Mutating a nanobody against a colicin E3-like ribonuclease domain

The target was a bacterial colicin E3-like ribonuclease domain-containing protein.

Target sequence: MSPVGRTNDDWLGSQVKVNRKGNSRWRNAEGSRLYEWDSTHGHIEAYNKRGHHVGVLDSETGQLIGAAVKGRSIDV

Starting nanobody, numbered sequentially along the chain: EVQLVESGGGLVQPGGSLRLSCAASGFTMSDYDMSWVRQAPGKGLEWIGEIKKGGSTKYNPSLKSLVTISRDNSKNTLYLQMNSLRAEDTATYYCTADSDYGYSYYGGMEYWGQGTTVTVSS

Modelled complex:
């Protein structure tokens, strides 16, 4: 399955990009949410500040389109 | 283990009222922000509203006149009161929780229940 790329002026473009190695990551202004791009599905994976998955967001609008996946997490 | 179990769904006539419950275990409800989210058949998720740790509520503006969120911390139970129900309110209703402080329904929630189904039909 081919990776789905980001589009110009998408919702992540309005978030704060985190300077890091590895997977690209974004955050909201207050740091309560972290985001990573899901190139498999063309979605945004959202995490809380503890790195636990909180849902899936639409790439253009940032609206919640999927529930949290139990046990899914990222390093924080 | 955190668990959220919704109940109270079923068949209701248009114009009727229904109260959904969400029993929480594995955490103290007063330490968490809680919300209700629904999904109509063939549609996306729709945020209904939230109740913060401190007890303040916020609602989806399109639903505000029809719903009330409350909780009983002594029973560790969240409630959704729905009034003047219409066919478009047919959906699966989910209880959600997160200990992080969030201000936006775009933020998602860490814990989700299995959902309870409400069918509004004449």
């Amino acid at each position: 399955m081919s990776p789905v790329g980001r589009t110009n002026d998408d919702w992540l473009g309005s978030q704060v990009k985190v300077n890091r190695k590895g997977n690209s990551r974004w955050r909201n202004a207050e740091g309560s949410r972290l985001y990573e791009w899901d190139s498999t599905h063309g979605h945004i994976e959202a995490y809380n500040k503890r790195g636990h998955h909180v849902g899936v967001l639409d790439s253009e609008t940032g609206q919640l389109i999927g529930a949290a996946v139990k046990g899914r997490s990222i390093d924080v | 283990e955190v668990q959220l179990v919704e109940s109270g769904g079923g068949l209701v006539q248009p114009g009727g009222s229904l109260r959904l419950s969400c029993a929480a275990s594995g955490f103290t409800m007063s330490d968490y922000d809680m919300s209700w989210v629904r999904q109509a058949p063939g549609k996306g998720l729709e945020w209904i509203g939230e109740i913060k740790k401190g007890g303040s509520t916020k609602y989806n503006p399109s639903l505000k006149s029809l719903v009330t969120i409350s909780r009983d911390n002594s029973k560790n139970t969240l409630y959704l009161q729905m009034n003047s129900l219409r066919a478009e309110d047919t959906a699966t209703y989910y209880c959600t929780a997160d200990s992080d402080y969030g201000y936006s329904y775009y933020g998602g929630m860490e814990y989700w229940g299995q959902g309870t189904t409400v069918t509004v039909s004449s």

All structures here were predicted, and every statement about binding was computed from their interfaces rather than measured.

The first design carried E110Q, in the nanobody's CDR3, and predicted affinity fell sharply. Glu110 had formed a salt bridge with the target's Arg50, hydrogen-bonded to Asn48 and His52, and rested against that histidine. With glutamine, the nanobody could not be placed reliably. Since the amide keeps nearly the same shape, the loss of the carboxylate was probably responsible. The starting sequence remained the baseline.

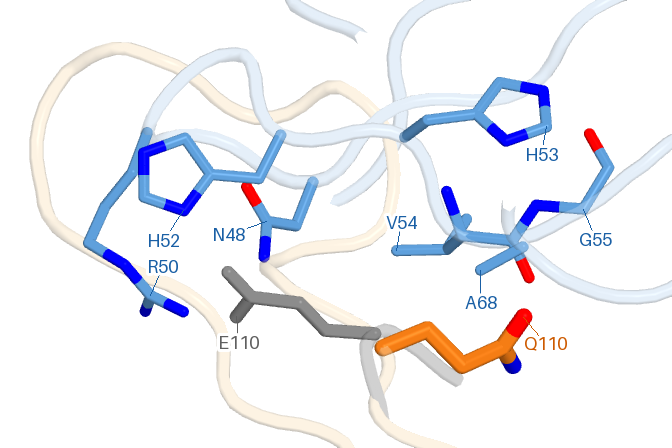
E110Q laid onto the earlier pose near target Asn48, Arg50 and His52, with the old side chain gray, the new one orange and target residues blue. Only one of the repeated predictions is pictured each time, with dashes for its possible hydrogen bonds; a bond that most other predictions lack is treated as absent in the text.

Next door, M109F left predicted affinity essentially unchanged. Met109 paired its backbone with that of the target's Val54, a strand residue. Phenylalanine kept this hydrogen bond and added packing against target Leu64, while the nanobody's Asp100 lost its packing against target Lys49. Gain and loss may have cancelled, and methionine was retained.

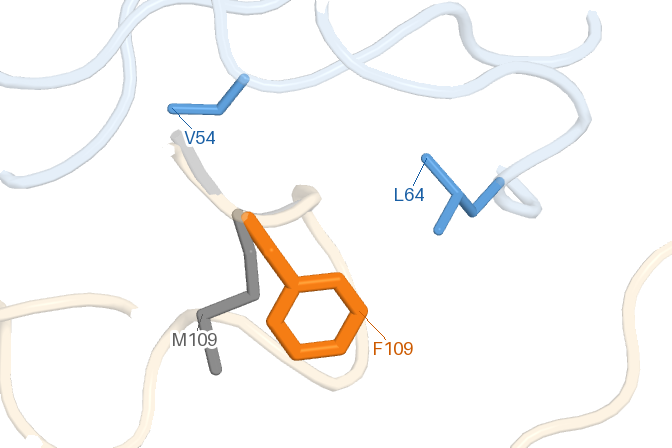
M109F beside the target's Val54 and Leu64.

With D100N, also in CDR3, the modelled interface deteriorated severely. Asp100 had lain against a target loop, hydrogen-bonding to Asn48 and the backbone of Lys49 and forming a salt bridge with Arg50. Asparagine yielded no dependable binding geometry and was discarded. As at position 110, this basic loop seemed to need a charge that an amide could not supply.

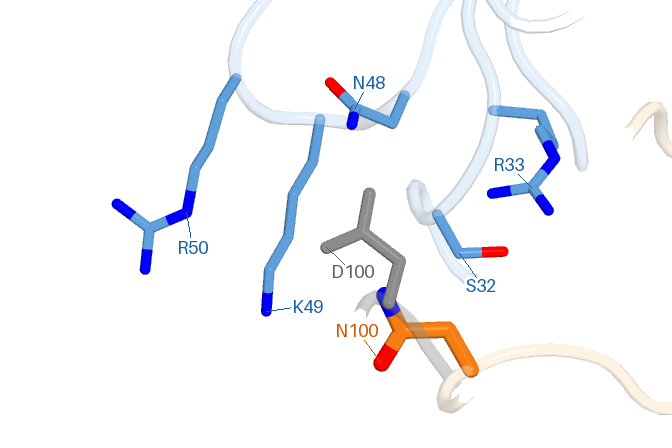
D100N with target Arg33, Asn48, Lys49 and Arg50.

S99E changed the preceding residue, and predicted affinity rose. The hydrogen bond from Ser99 to the target's Arg50 became a salt bridge. The nanobody's Asp100 switched its own salt bridge from Arg50 to Lys49, and its Gly107 lost a backbone hydrogen bond to target Arg33. Two neighboring acids now each had a basic partner, though the benefit could have come from the rearrangement as much as from the new charge. This design became the baseline.

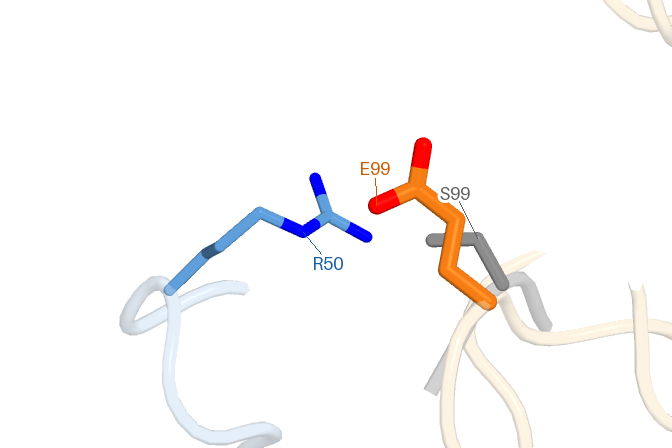
S99E and the target's Arg50.

The CDR3 pair G108F+M109I sent predicted affinity steeply down. Both original residues had bound through their main chain, Gly108 to target Arg33 and Met109 to target Val54, and the mutant gave no trustworthy pose to inspect. A ring in place of glycine or a beta-branched neighbor could each have disturbed that stretch of backbone. Neither mutation was kept.

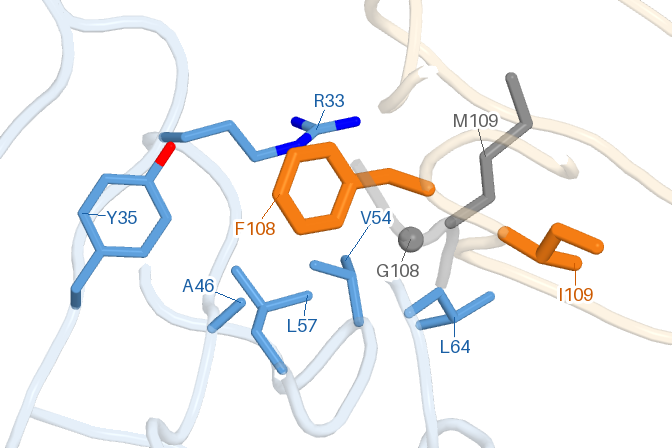
G108F+M109I among target Arg33, Tyr35, Val54 and Leu64.

M109F was then made on the baseline containing Glu99, and the modelled interface deteriorated. Phenylalanine again held the backbone bond to target Val54 and reached Leu64, and the nanobody's Gly107 regained its bond to target Arg33. However, Asp100 of the nanobody lost both its backbone bond to Arg33 and its salt bridge and packing with Lys49. Those losses plausibly outweighed the extra hydrophobic contact, and Met109 stayed.

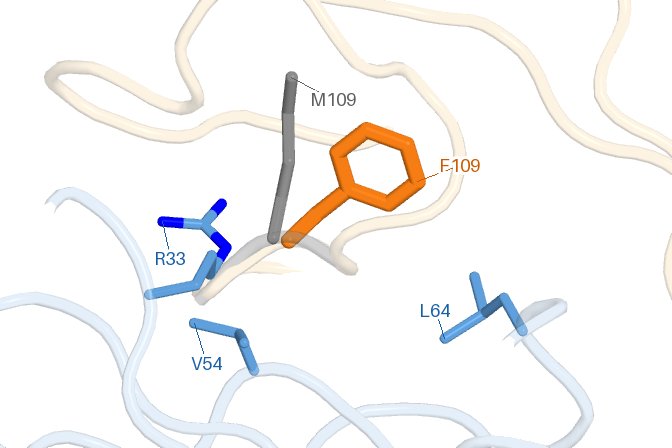
M109F with target Arg33, Val54 and Leu64.

D31S+Y106N combined a CDR1 mutation with one in CDR3, and the modelled interface improved. Position 31 had no consistent contact with the target as either residue. Tyr106 had leaned on target Gln63, whereas the smaller asparagine only brushed Leu57, Gly62 and Leu64, and the nanobody's Asp100 stopped packing against Lys49. These contacts did not explain the gain, nor could it be assigned to either mutation alone. Both joined S99E in the baseline.

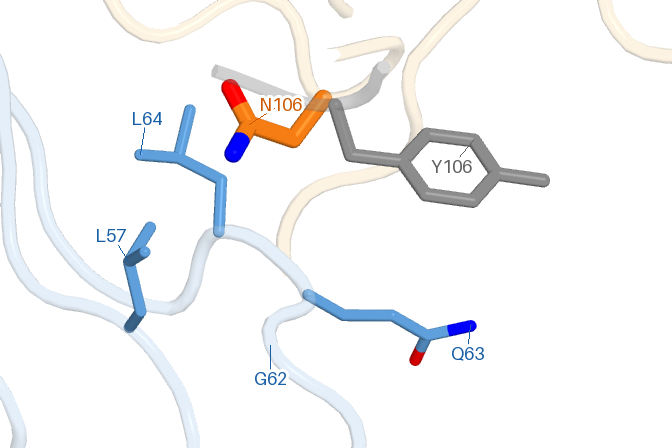
Y106N near target Leu57, Gly62, Gln63 and Leu64.

With G107M+M109Y in CDR3, predicted affinity fell. Gly107 had only grazed target Leu64, while methionine reached Trp11. Tyr109 kept the backbone bond to target Val54 and packed against Leu64, and the nanobody's Ser104 gained a hydrogen bond to target Asn28. Against these additions, Asp100 lost its links to the target's Arg33 and Lys49, which may have mattered more. The baseline was unchanged.

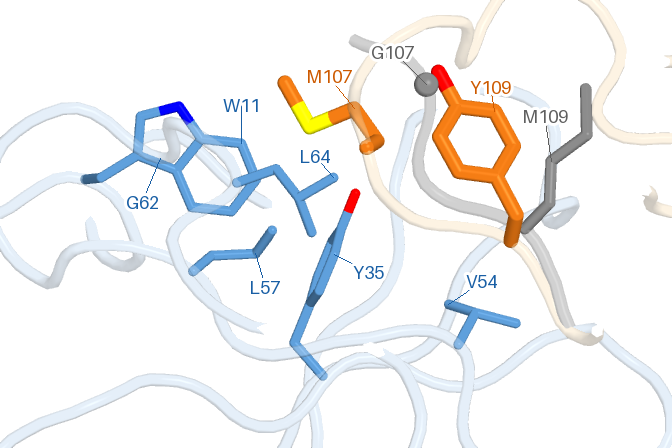
G107M+M109Y, with the old binder laid onto the new pose, near target Trp11, Val54 and Leu64.

M109Y by itself lowered predicted affinity too, and was dropped. The backbone bond to target Val54 persisted, and no change in contacts accounted for the decline. Taken with the phenylalanine designs, this suggested that flexible methionine suited the position at least as well as a rigid ring.

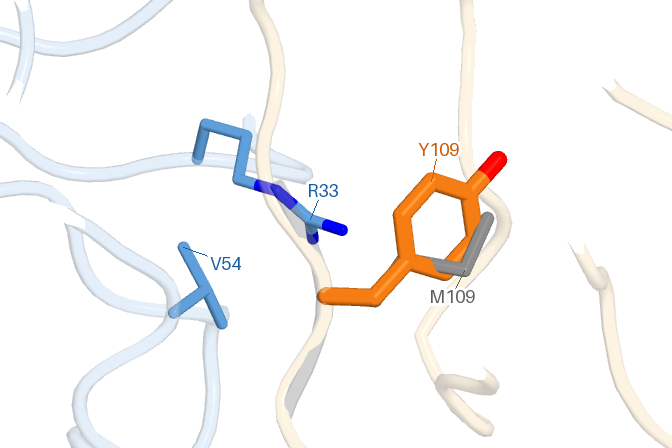
M109Y beside target Arg33 and Val54.

D98I+N106S, both in CDR3, made the modelled interface deteriorate badly. Isoleucine removed the salt bridge from Asp98 to target Arg33 and scarcely met the arginine, while serine at 106 made only glancing contacts, much as asparagine had. The nanobody's Asp100 moved its salt bridge from Lys49 to Arg33 and lost its backbone bond there, and its Tyr101 lost a backbone bond to target Ser32. New contacts from Gly107 and Met109 did not compensate. Losing the acid seemed the likelier cause, although it was not tested alone, and the pair was set aside.

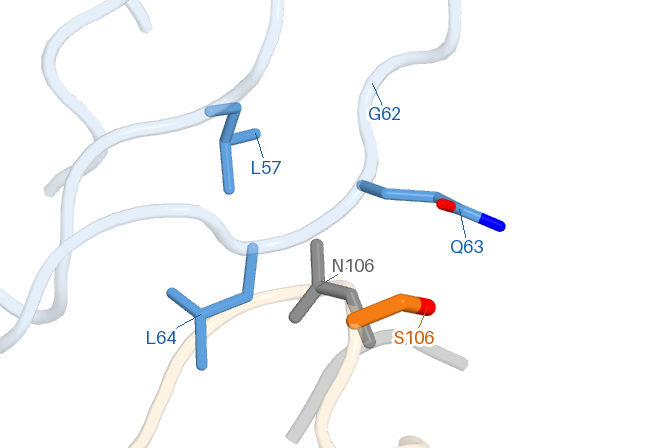
N106S with target Leu57, Gly62, Gln63 and Leu64.

G108Y came next, and predicted affinity fell a long way. The backbone bond to target Arg33 survived, and the new ring lay against Arg33, Tyr35, Ala46, Val54, Leu57 and Leu64, with a hydrogen bond to Tyr35. Such extensive contact offered no obvious reason for the fall. Glycine may have allowed a backbone conformation or close approach that bulky residues could not, which would also fit the design containing G108F. Gly108 was retained.

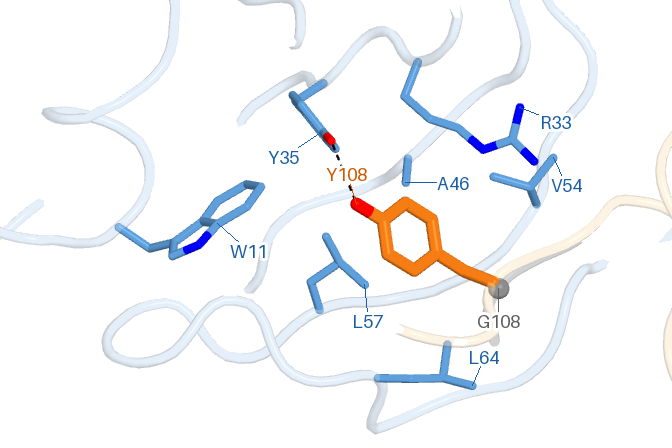
G108Y among target Arg33, Tyr35, Ala46, Val54, Leu57 and Leu64.

Under D98H+D100E, the modelled interface deteriorated greatly. His98 kept only a faint contact with target Arg33 in place of the salt bridge. Glu100, though still acidic, gave up the bonds to Arg33 and Lys49 and merely skimmed Ser32. The pose shifted: the nanobody's Glu110 picked up target Arg33 and Val54, while its Tyr101 and Tyr103 lost their holds on Ser32 and Glu30, respectively. Either the missing charge at 98 or the added length at 100 could have started the movement, and both aspartates stayed.

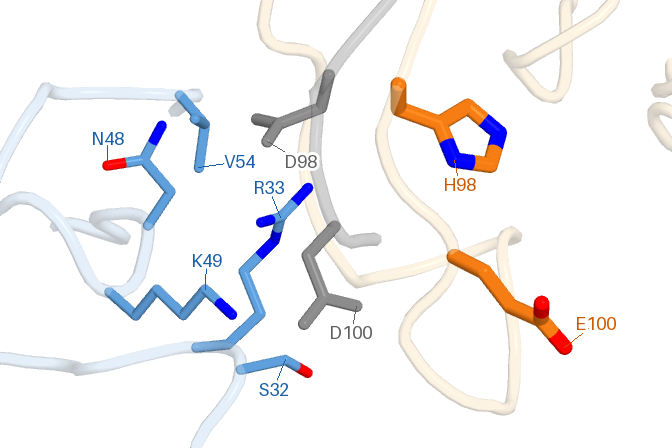
D98H+D100E with target Ser32, Arg33, Lys49 and Val54.

After Y101S in CDR3, predicted affinity rose. Tyr101 had made a backbone hydrogen bond to target Ser32, whereas serine touched Ser32 and Arg33 only lightly, so the contacts did not explain the improvement. The ring had made no evident packing contact with the target, and a small polar residue may simply have sat more comfortably in the loop. Ser101 entered the baseline.

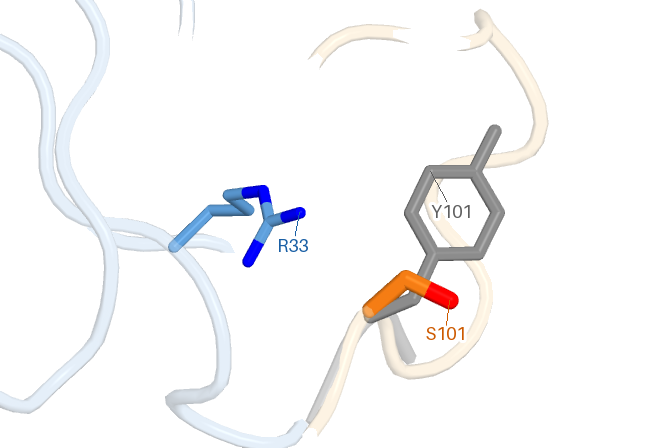
Y101S next to the target's Arg33.

E99H left the modelled interface about as good as before. The salt bridge to target Arg50 disappeared, and histidine found no lasting partner. That bridge was therefore apparently dispensable in this background, which cautioned against crediting the earlier S99E gain to charge alone. The baseline kept Glu99.

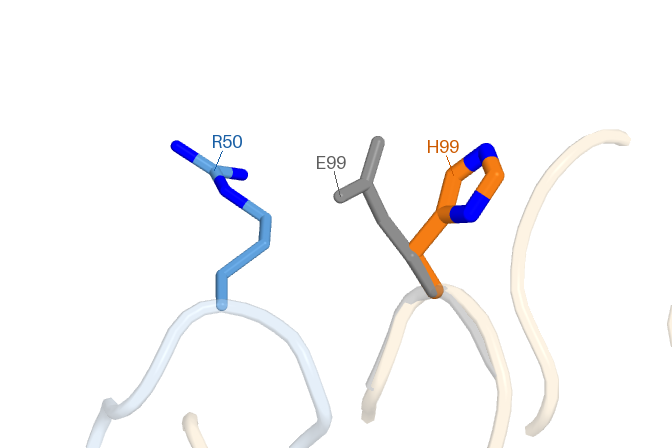
E99H and the target's Arg50.

G102R, in the middle of CDR3, produced a large fall in predicted affinity. Gly102 had lain just within reach of target Glu30 and Ser32, but arginine formed no stable contact, even with the glutamate. The nanobody's Tyr103 lost its backbone bond to Glu30 and its Asp100 lost the Lys49 salt bridge, although Gly107 regained its bond to Arg33. The long, positive side chain probably reshaped the loop, and it was not carried forward.

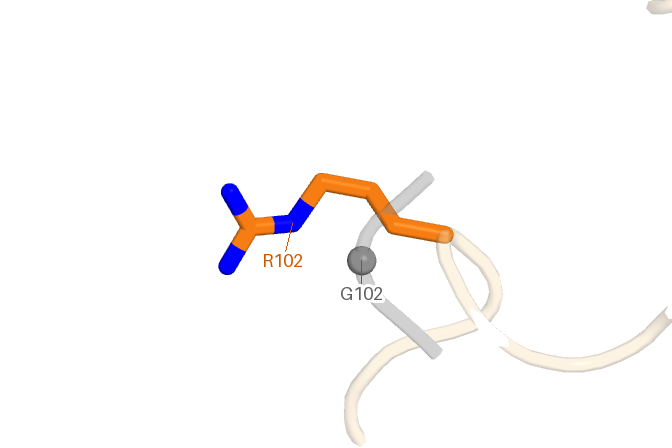
G102R, with the old binder laid onto the new pose and no target residue close enough to draw.

M109F was tried on the baseline containing Ser101, and predicted affinity fell. The exchange was familiar: the backbone bond to target Val54 held, the ring met Leu64 and the nanobody's Gly107 bonded to Arg33, but its Asp100 lost the salt bridge to Lys49. Packing at one end of the loop again appeared to cost a polar contact at the other. Methionine remained.

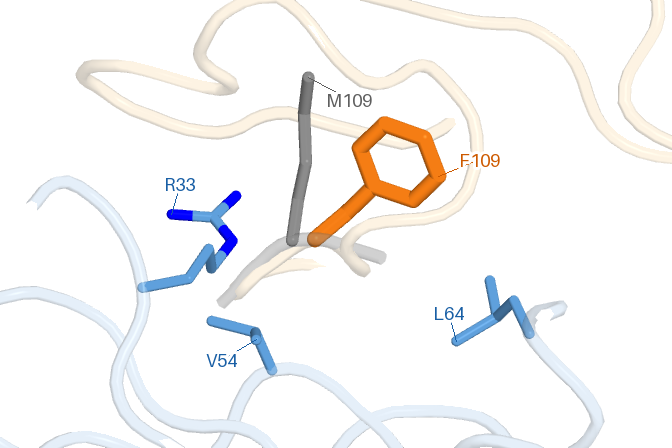
M109F alongside target Arg33, Val54 and Leu64.

S101Y+N106Y restored two original tyrosines, and the modelled interface deteriorated sharply. Tyr101 recovered its backbone bond to target Ser32. Asn106 had by now settled against target Leu64, which Tyr106 hardly reached. The result agreed with the earlier benefit of Y101S, and weaker packing at 106 may have added to the loss, but that share was not isolated. Neither reversion was kept.

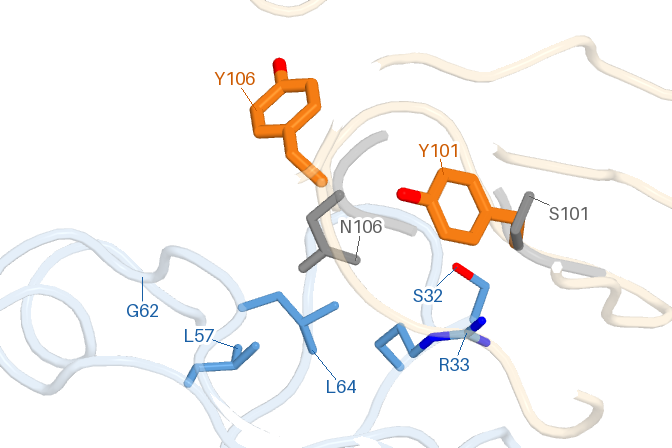
S101Y+N106Y with target Ser32, Arg33, Leu57, Gly62 and Leu64.

The best design overall was D31S+S99E+Y101S+Y106N, with a confidently modelled interface and a predicted affinity far above that of the start.

Its sequence: EVQLVESGGGLVQPGGSLRLSCAASGFTMSSYDMSWVRQAPGKGLEWIGEIKKGGSTKYNPSLKSLVTISRDNSKNTLYLQMNSLRAEDTATYYCTADEDSGYSYNGGMEYWGQGTTVTVSS

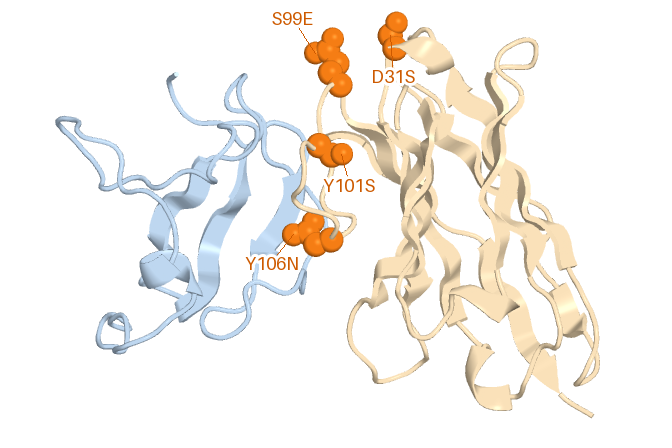
The whole final complex, with the target pale blue, the nanobody pale orange and the side chains changed by D31S+S99E+Y101S+Y106N as orange spheres.

Against this target, the predictions favored an acidic CDR3 facing Arg33 and the loop from Asn48 to His52. The nanobody's Asp98 paired with target Arg33, its Asp100 paired with Lys49, and its Glu110 hydrogen-bonded to Asn48 and His52. Even an amide was very costly at 100 or 110, while the case for Asp98 rested on double mutations. Position 99 was more forgiving, with glutamate preferred to serine and histidine doing about as well as glutamate.

The nanobody's main chain carried much of the rest, with Tyr103 bonding to target Glu30, Gly108 to Arg33 and Met109 to Val54. Framework residues Leu45 and Trp112, which were never mutated, supplied hydrophobic packing around target Leu64. The predictions favored glycine at 102 and 108, serine at 101, methionine at 109 and, less certainly, asparagine at 106. They argued against neutralizing the key acids, placing arginine at 102 or adding aromatic bulk at 108 or 109, where extra contacts never raised predicted affinity.